# Tuning a minibinder against a Tsukamurella DUF7264 protein

The target is a DUF7264 domain-containing protein from Tsukamurella.

Target sequence: MSSPLGGGATLLTHRPVKAVIEVYPGQDMEFFLEVPAGGDPWPAGTSAELRFYASAADDAAVLATVMLEVPATGEHIYGRMESADLANLPDRAVFAVYASLPTAPTTDYLIVTGVTKPGKRG

Starting binder: MREKIEKIVKELKEKAKKLGLLLIYQLIYHDDGKESPYVDLAYVIVTEEGIIEEKTIRISEDN

Co-folded model of the target and the binder:
């Protein structure tokens, strides 16, 4: 718990957290990954991306990549997803969130992974 | 609508903070121009062992 890199990465202990996101074809959406309570903010210069893969296989095709924003405060990782960016995803795609910390050399983490589910109107 | 979203998000952040856990949430915008717009707030609260809470809250001006 003494990583000089700070941020949520230390609370995730370098193992990805398993999660779910809903994908709504035809709708815009915003995504927020919050820093856990007691964790340091993400360090300045952290970058992040959300990738979607066709399957869990090591060589699975990348179906889409969404660049995420990390504000200078480091309080969360944020993304806006346009419907067109997600239009061709299968019903269940594998997703992963990667963070790259601004160390020398850059330290890269897979911090979240899971499977999408299609959203319903309700 | 924004005020309602912010209140619910604040409550979720406080809940996750008290548990020491990770909050991931999405705001899904529904506006077809025919009915009052609404937003679905979909969230998970997650441990290293997995999801402990998963819910979608529908937010509109009428709620």
């Amino acid at each position: 718990m003494s990583s000089p890199l700070g941020g949520g990465a230390t609370l995730l202990t370098h193992r990805p957290v398993k999660a779910v996101i809903e994908v709504y074809p035809g709708q815009d959406m915003e995504f927020f990954l919050e820093v856990p309570a007691g964790g340091d903010p993400w360090p300045a210069g952290t970058s992040a991306e959300l990738r979607f893969y066709a399957s869990a296989a090591d060589d699975a095709a990348v179906l889409a990549t969404v660049m995420l924003e990390v504000p200078a405060t480091g309080e969360h990782i944020y993304g806006r997803m346009e419907s067109a960016d997600l239009a061709n995803l299968p019903d269940r795609a594998v997703f992963a969130v990667y963070a790259s910390l601004p160390t020398a050399p850059t330290t890269d983490y897979l911090i979240v992974t899971g499977v999408t589910k299609p959203g319903k109107r309700g | 609508m924004r005020e309602k979203i912010e209140k619910i998000v604040k409550e979720l952040k406080e809940k996750a903070k008290k548990l020491g856990l990770l909050l991931i949430y999405q705001l899904i915008y529904h506006d077809d121009g025919k009915e009052s717009p609404y937003v679905d707030l979909a969230y998970v609260i997650v441990t290293e062992e997995g999801i402990i809470e998963e819910k979608t809250i529908r937010i509109s001006e009428d709620n």

No assay was run, so every structure and every effect on binding described here is a model's prediction.

## Variant 1: K13F + L27R

K13F + L27R was predicted to weaken binding sharply relative to the starting design. On the binder's helix, K13 had formed a salt bridge with target E34; phenylalanine kept the contact but could not pair charges. In the first strand, R27 retained leucine's backbone hydrogen bond to target E30 and its contact with F32. The lost bridge and a charge beside an aromatic ring were both plausible costs.

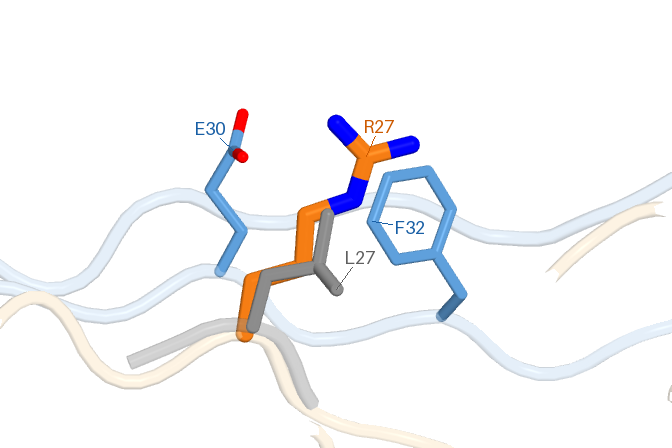
L27R beside target E30 and F32, with the old side chain gray, the new one orange and target residues blue. Throughout, dashed lines are the polar contacts of just the one model drawn; the description keeps to bonds found in a majority of the models.

## Variant 2: L21I + I24M + I28P

With L21I + I24M + I28P, the modelled interaction became much weaker. Binder I24 had nestled against target F31, L33 and V112; methionine traded V112 for A19. P28 lost isoleucine's contact with target M29, and proline generally suits strands poorly. In the binder's loop, I21 reached target L11, while neighbouring L22 left V17 and P36, suggesting a disturbed hydrophobic fit.

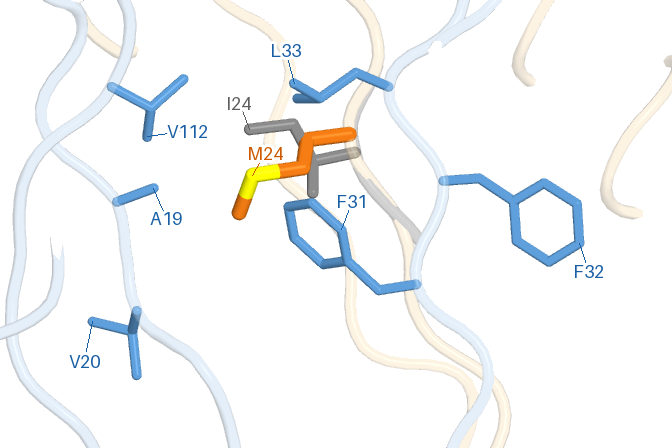
I24M near target A19, F31, L33 and V112.

## Variant 3: K13R + L27V + I28L

K13R + L27V + I28L left predicted binding essentially unchanged, and the starting design remained the current lead. R13 preserved the salt bridge to target E34. V27 lost its contact with target F32 but kept the backbone bond to E30, and L28 still touched Q27 and M29, exchanging Y24 for E22. Conserving charge and hydrophobic character probably made these changes tolerable.

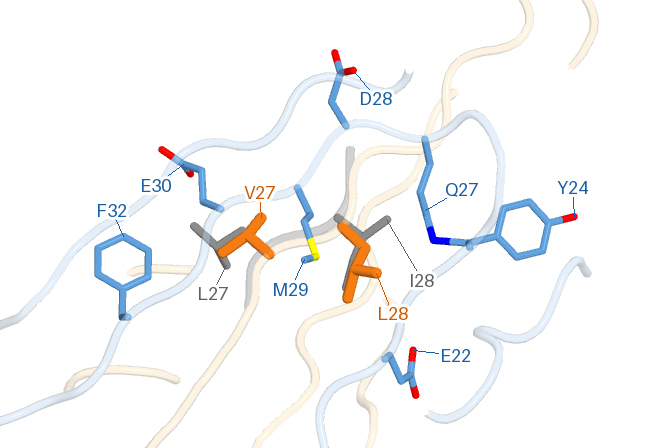
I28L and L27V near target E22, Y24, Q27, M29, E30 and F32.

## Variant 4: L23K + I28T + E48H

L23K + I28T + E48H was expected to be a much weaker binder, and its position on the target was uncertain. Binder L23 had rested against target E34 and paired with its backbone, I28 had covered Y24, Q27 and M29, and loop residue E48 had been peripheral. Making two hydrophobic strand residues polar may have undermined the interface.

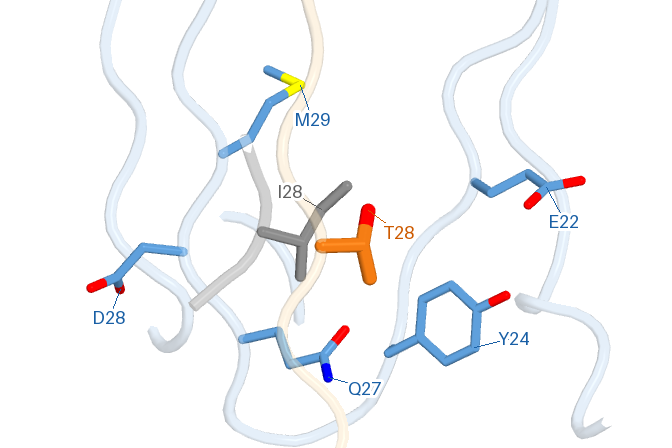
I28T near target Y24, Q27 and M29.

## Variant 5: K13Q + I24T + Q26L

The modelled interaction weakened greatly with K13Q + I24T + Q26L, leaving no reliable binding geometry. Glutamine could not replace the binder's salt bridge to target E34, and threonine offered less nonpolar surface to F31, L33 and V112. Binder Q26 had also hydrogen-bonded to the backbone of target E22, which a leucine side chain cannot do. Any of these losses could have mattered.

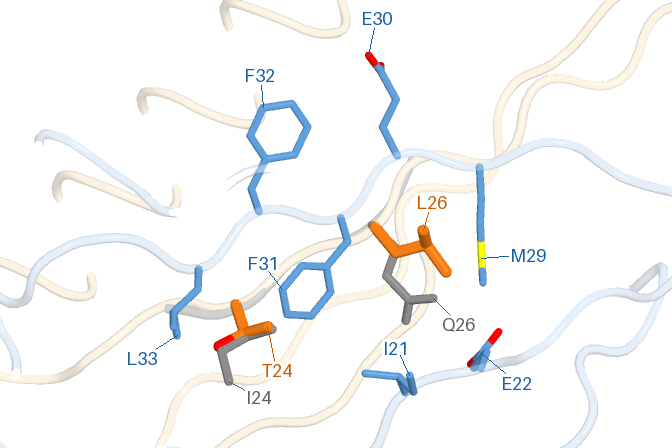
Q26L and I24T, overlaid on the earlier design's pose, near target I21, E22, F31 and L33.

## Variant 6: K17E + T47D

K17E + T47D was predicted to strengthen binding and became the current lead. On the binder's helix, E17 touched target A37 just as lysine had. In the second strand, D47 only grazed target V17, as threonine had. The pair made the binder more negative, but the contacts did not explain the gain.

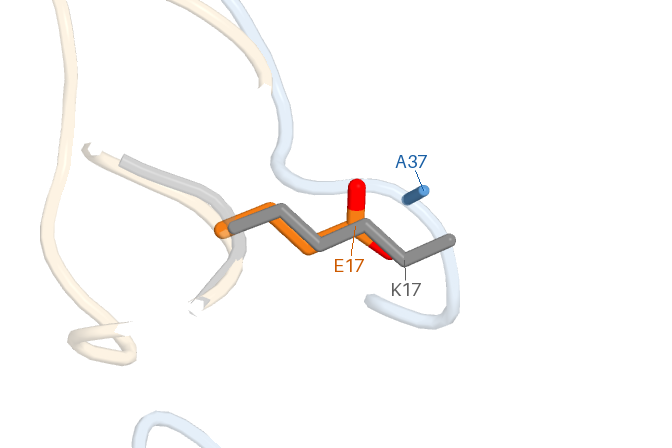
K17E beside target A37.

## Variant 7: Y25T + Q26N + R58K

Y25T + Q26N + R58K gave a far weaker predicted binder than the current lead, with no dependable placement. Binder Y25 had paired with the backbone of target F32 and lain across F32 and E34, a span too wide for threonine. Asparagine may have been too short for Q26's bond to the target E22 backbone. In the binder's third strand, R58 had only brushed the target's tail.

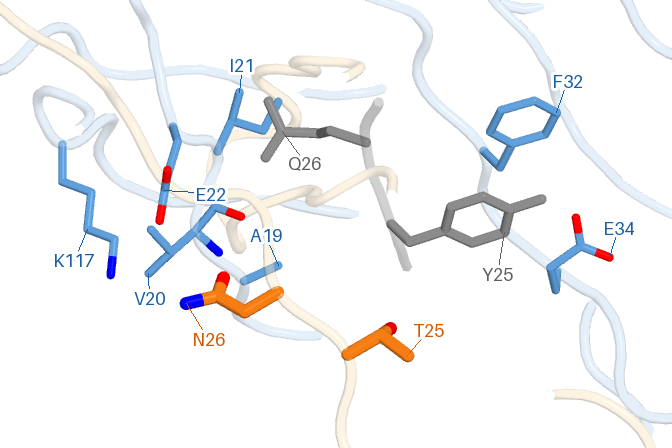
Q26N and Y25T, overlaid on the earlier design's pose, near target I21, E22, F32 and E34.

## Variant 8: G33D + E49D + T56N

G33D + E49D + T56N strengthened the modelled interaction, making this the current lead. In the binder's third strand, T56 had hydrogen-bonded to target E22; asparagine, whose amide can both donate and accept, bonded to E22 and Y24. Binder loop positions 33 and 49 had no lasting target contact before or after, though adjacent D32 gained a hydrogen bond to target Q27. The richer polar network was a plausible cause, but no change was tested alone.

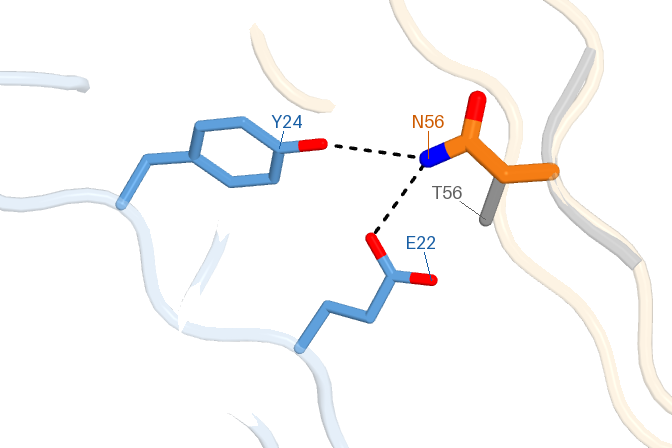
T56N beside target E22 and Y24.

## Variant 9: Y25L + D40E

Predicted binding fell steeply with Y25L + D40E. Binder L25 kept the backbone bond and contact with target F32 but no longer reached E34. In the second strand, E40 preserved aspartate's hydrogen bond to target Y24 while bringing its negative charge near E22. Reduced coverage and charge repulsion may both have contributed.

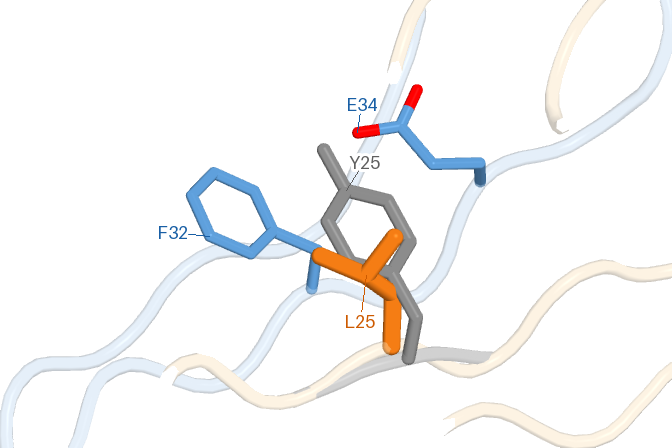
Y25L beside target F32 and E34.

## Variant 10: L21F + Y25R + L27M

L21F + Y25R + L27M was expected to bind more weakly than the current lead. Binder F21 leaned on target P36, which leucine had only skimmed, and M27 shifted its side-chain contact from F32 to E30. R25 still touched target F32 and added a salt bridge to E34, but binder K13 and L23 stopped packing against E34. The new contacts apparently did not make up for this rearrangement.

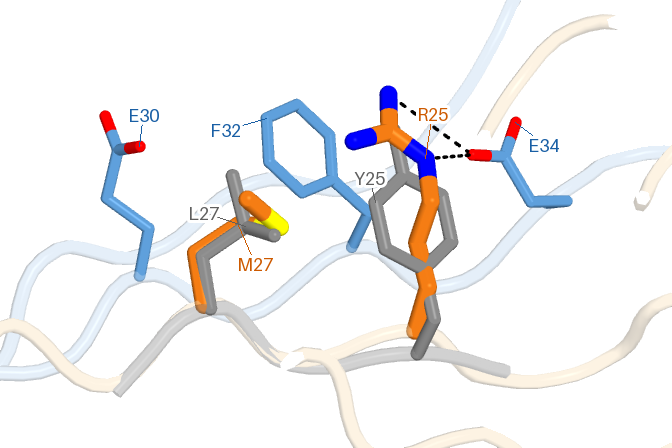
Y25R and L27M near target E30, F32 and E34.

## Variant 11: I24R + L27A + I51V

I24R + L27A + I51V was predicted to weaken binding severely, and no convincing complex emerged. Arginine put a charge where binder I24 had met hydrophobic target F31, L33 and V112, probably a poor match. The other changes trimmed binder side chains that had touched target F32 (L27) and A19 and V20 (I51, in the third strand).

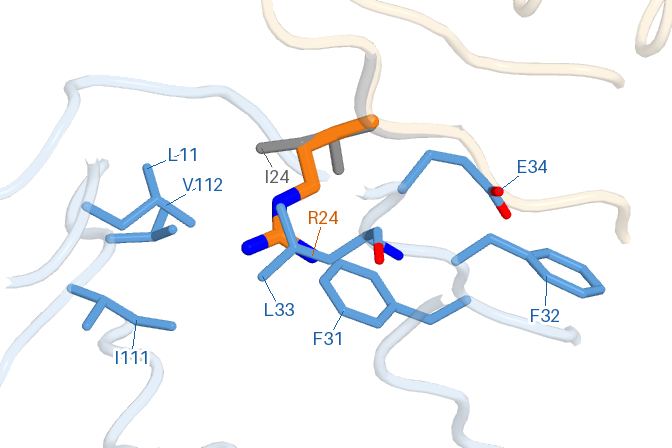
I24R, overlaid on the earlier design's pose, near target F31, L33 and V112.

## Variant 12: L23N + H30W + D32Y

For L23N + H30W + D32Y, the modelled interaction was far weaker and its geometry unresolved. Binder L23 had paired with target E34, and asparagine is a poorer strand former. Binder H30 had sat against target Y24 and Q27, with D32 hydrogen-bonded to Q27. Two larger rings may have crowded that end of the site.

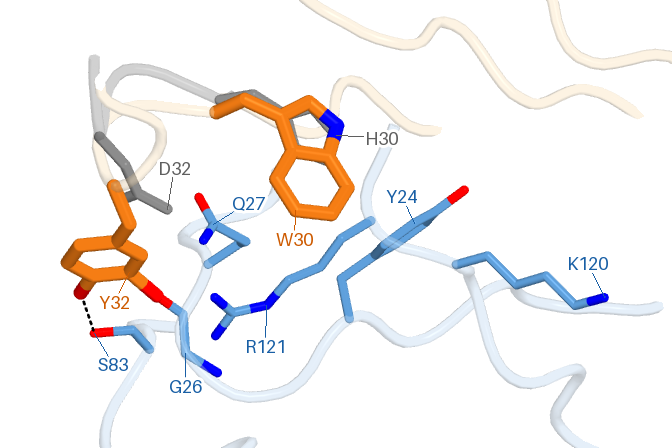
H30W and D32Y near target Y24, Q27 and R121.

## Variant 13: Q26H + L27I + A42K

A much weaker binder was predicted for Q26H + L27I + A42K. Binder H26 and I27 kept their predecessors' contacts, and H26 added target M29. In the second strand, K42 turned alanine's simple contact with target E22 into a salt bridge, while binder N56 lost its hydrogen bond to E22. Competition for that glutamate was possible, but with bonds also gained elsewhere, the contacts hardly explained so large a drop.

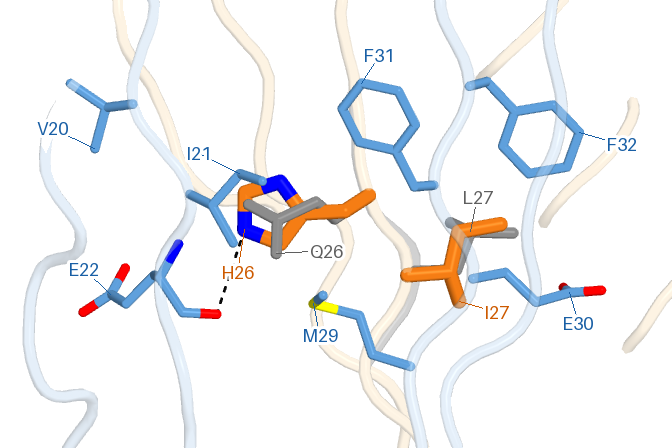
Q26H and L27I near target I21, E22, M29, E30 and F32.

## Variant 14: E17K + D47T + N56T

E17K + D47T + N56T, which restored three starting residues, was predicted to weaken binding. Binder K17 still touched target A37, and T47 remained marginal. T56 kept the hydrogen bond to target E22 but lost the one to Y24. This supported the three earlier changes as a group, without separating them.

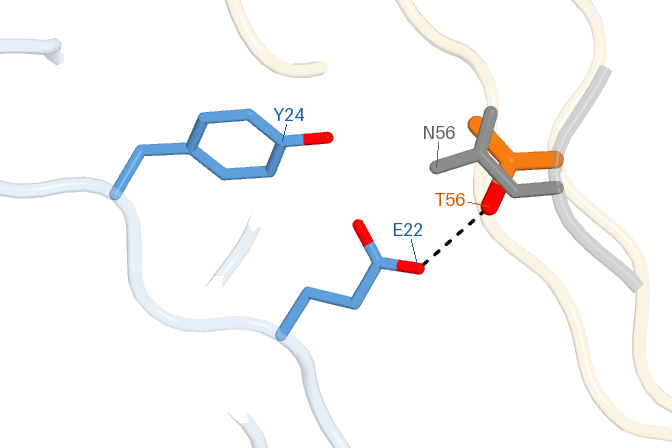
N56T beside target E22 and Y24.

## Variant 15: L23F + I24F + Q26R

The modelled interaction became much weaker with L23F + I24F + Q26R, and the binder could not be placed with confidence. All three changes enlarged first-strand residues that had fitted against target E34 (L23), the F31 patch (I24), and I21 and E22 (Q26). The added bulk may have kept the two proteins' strands from pairing.

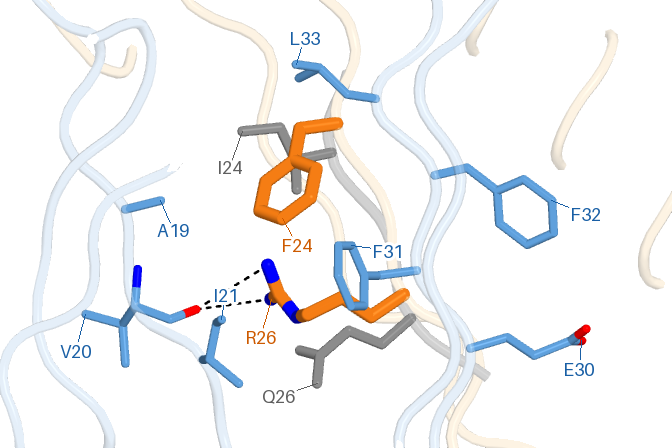
Q26R and I24F near target I21, F31 and L33.

## Variant 16: L22T + I45L + E61D

L22T + I45L + E61D was expected to be a stronger binder and became the current lead. Binder L22 had pressed on target L33, whereas threonine only grazed L33 and E34. Binder positions 45 and 61 made no persistent target contact in either form. Elsewhere, binder V44 gained contact with target A19 and E54 with V20, so the benefit may have come indirectly, through a slightly different seating.

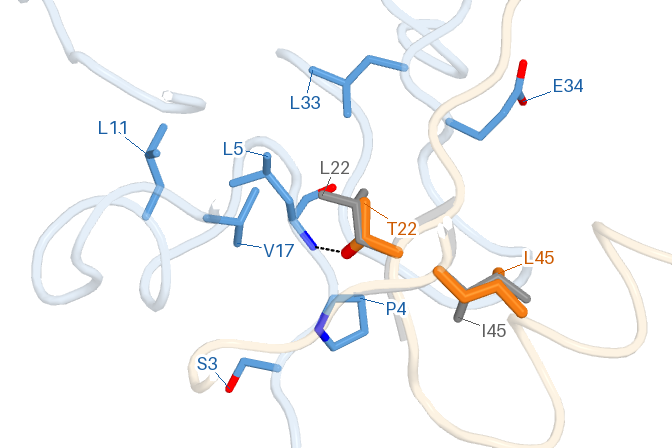
L22T and I45L with nearby target residues, including V17, L33 and E34.

## What this target wants from a binder

The best design carried K17E + L22T + G33D + T47D + E49D + T56N + I45L + E61D. It was predicted to bind far more strongly than the start, with a confidently modelled interface.

Final binder: MREKIEKIVKELKEKAEKLGLTLIYQLIYHDDDKESPYVDLAYVLVDEDGIIEEKNIRISDDN

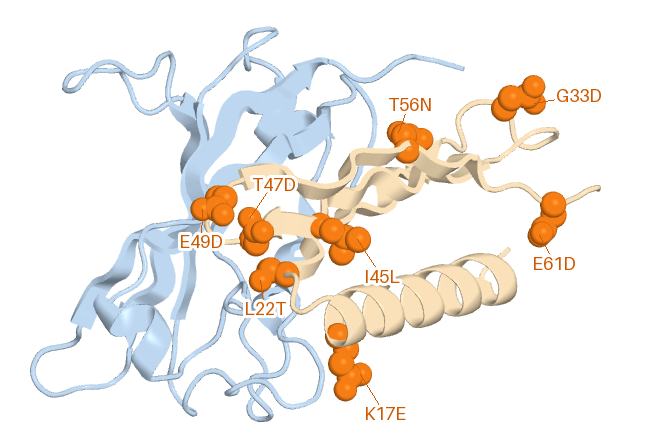
The final complex, with the target pale blue, the binder pale orange and side chains that differ from the start as orange spheres.

The predictions favored an intact strand pairing, with binder positions 23, 25, 27 and 29 bonded to the backbones of target E34, F32, E30 and D28. Along that strand, they favored leucine at 23, isoleucine at 24 against target F31, L33 and V112, tyrosine at 25 across F32 and E34, and glutamine at 26 reaching the E22 backbone. Every variant that altered positions 23 to 26 was predicted to be weaker, although each carried other changes too. Binder positions 27 and 28 tolerated a conservative pair of aliphatic replacements.

Around this core, the predictions favored a positive residue at binder position 13 for target E34, and compact polar partners for the target's other end: N56 for E22 and Y24, D40 for Y24, and D32 for Q27 and R121. The predicted gains came from changes at the rim or away from the interface, several of them adding acidic residues. The predictions disfavored variants that put proline, charge or extra bulk in the pairing strand, and a new salt bridge did not by itself signal a better design.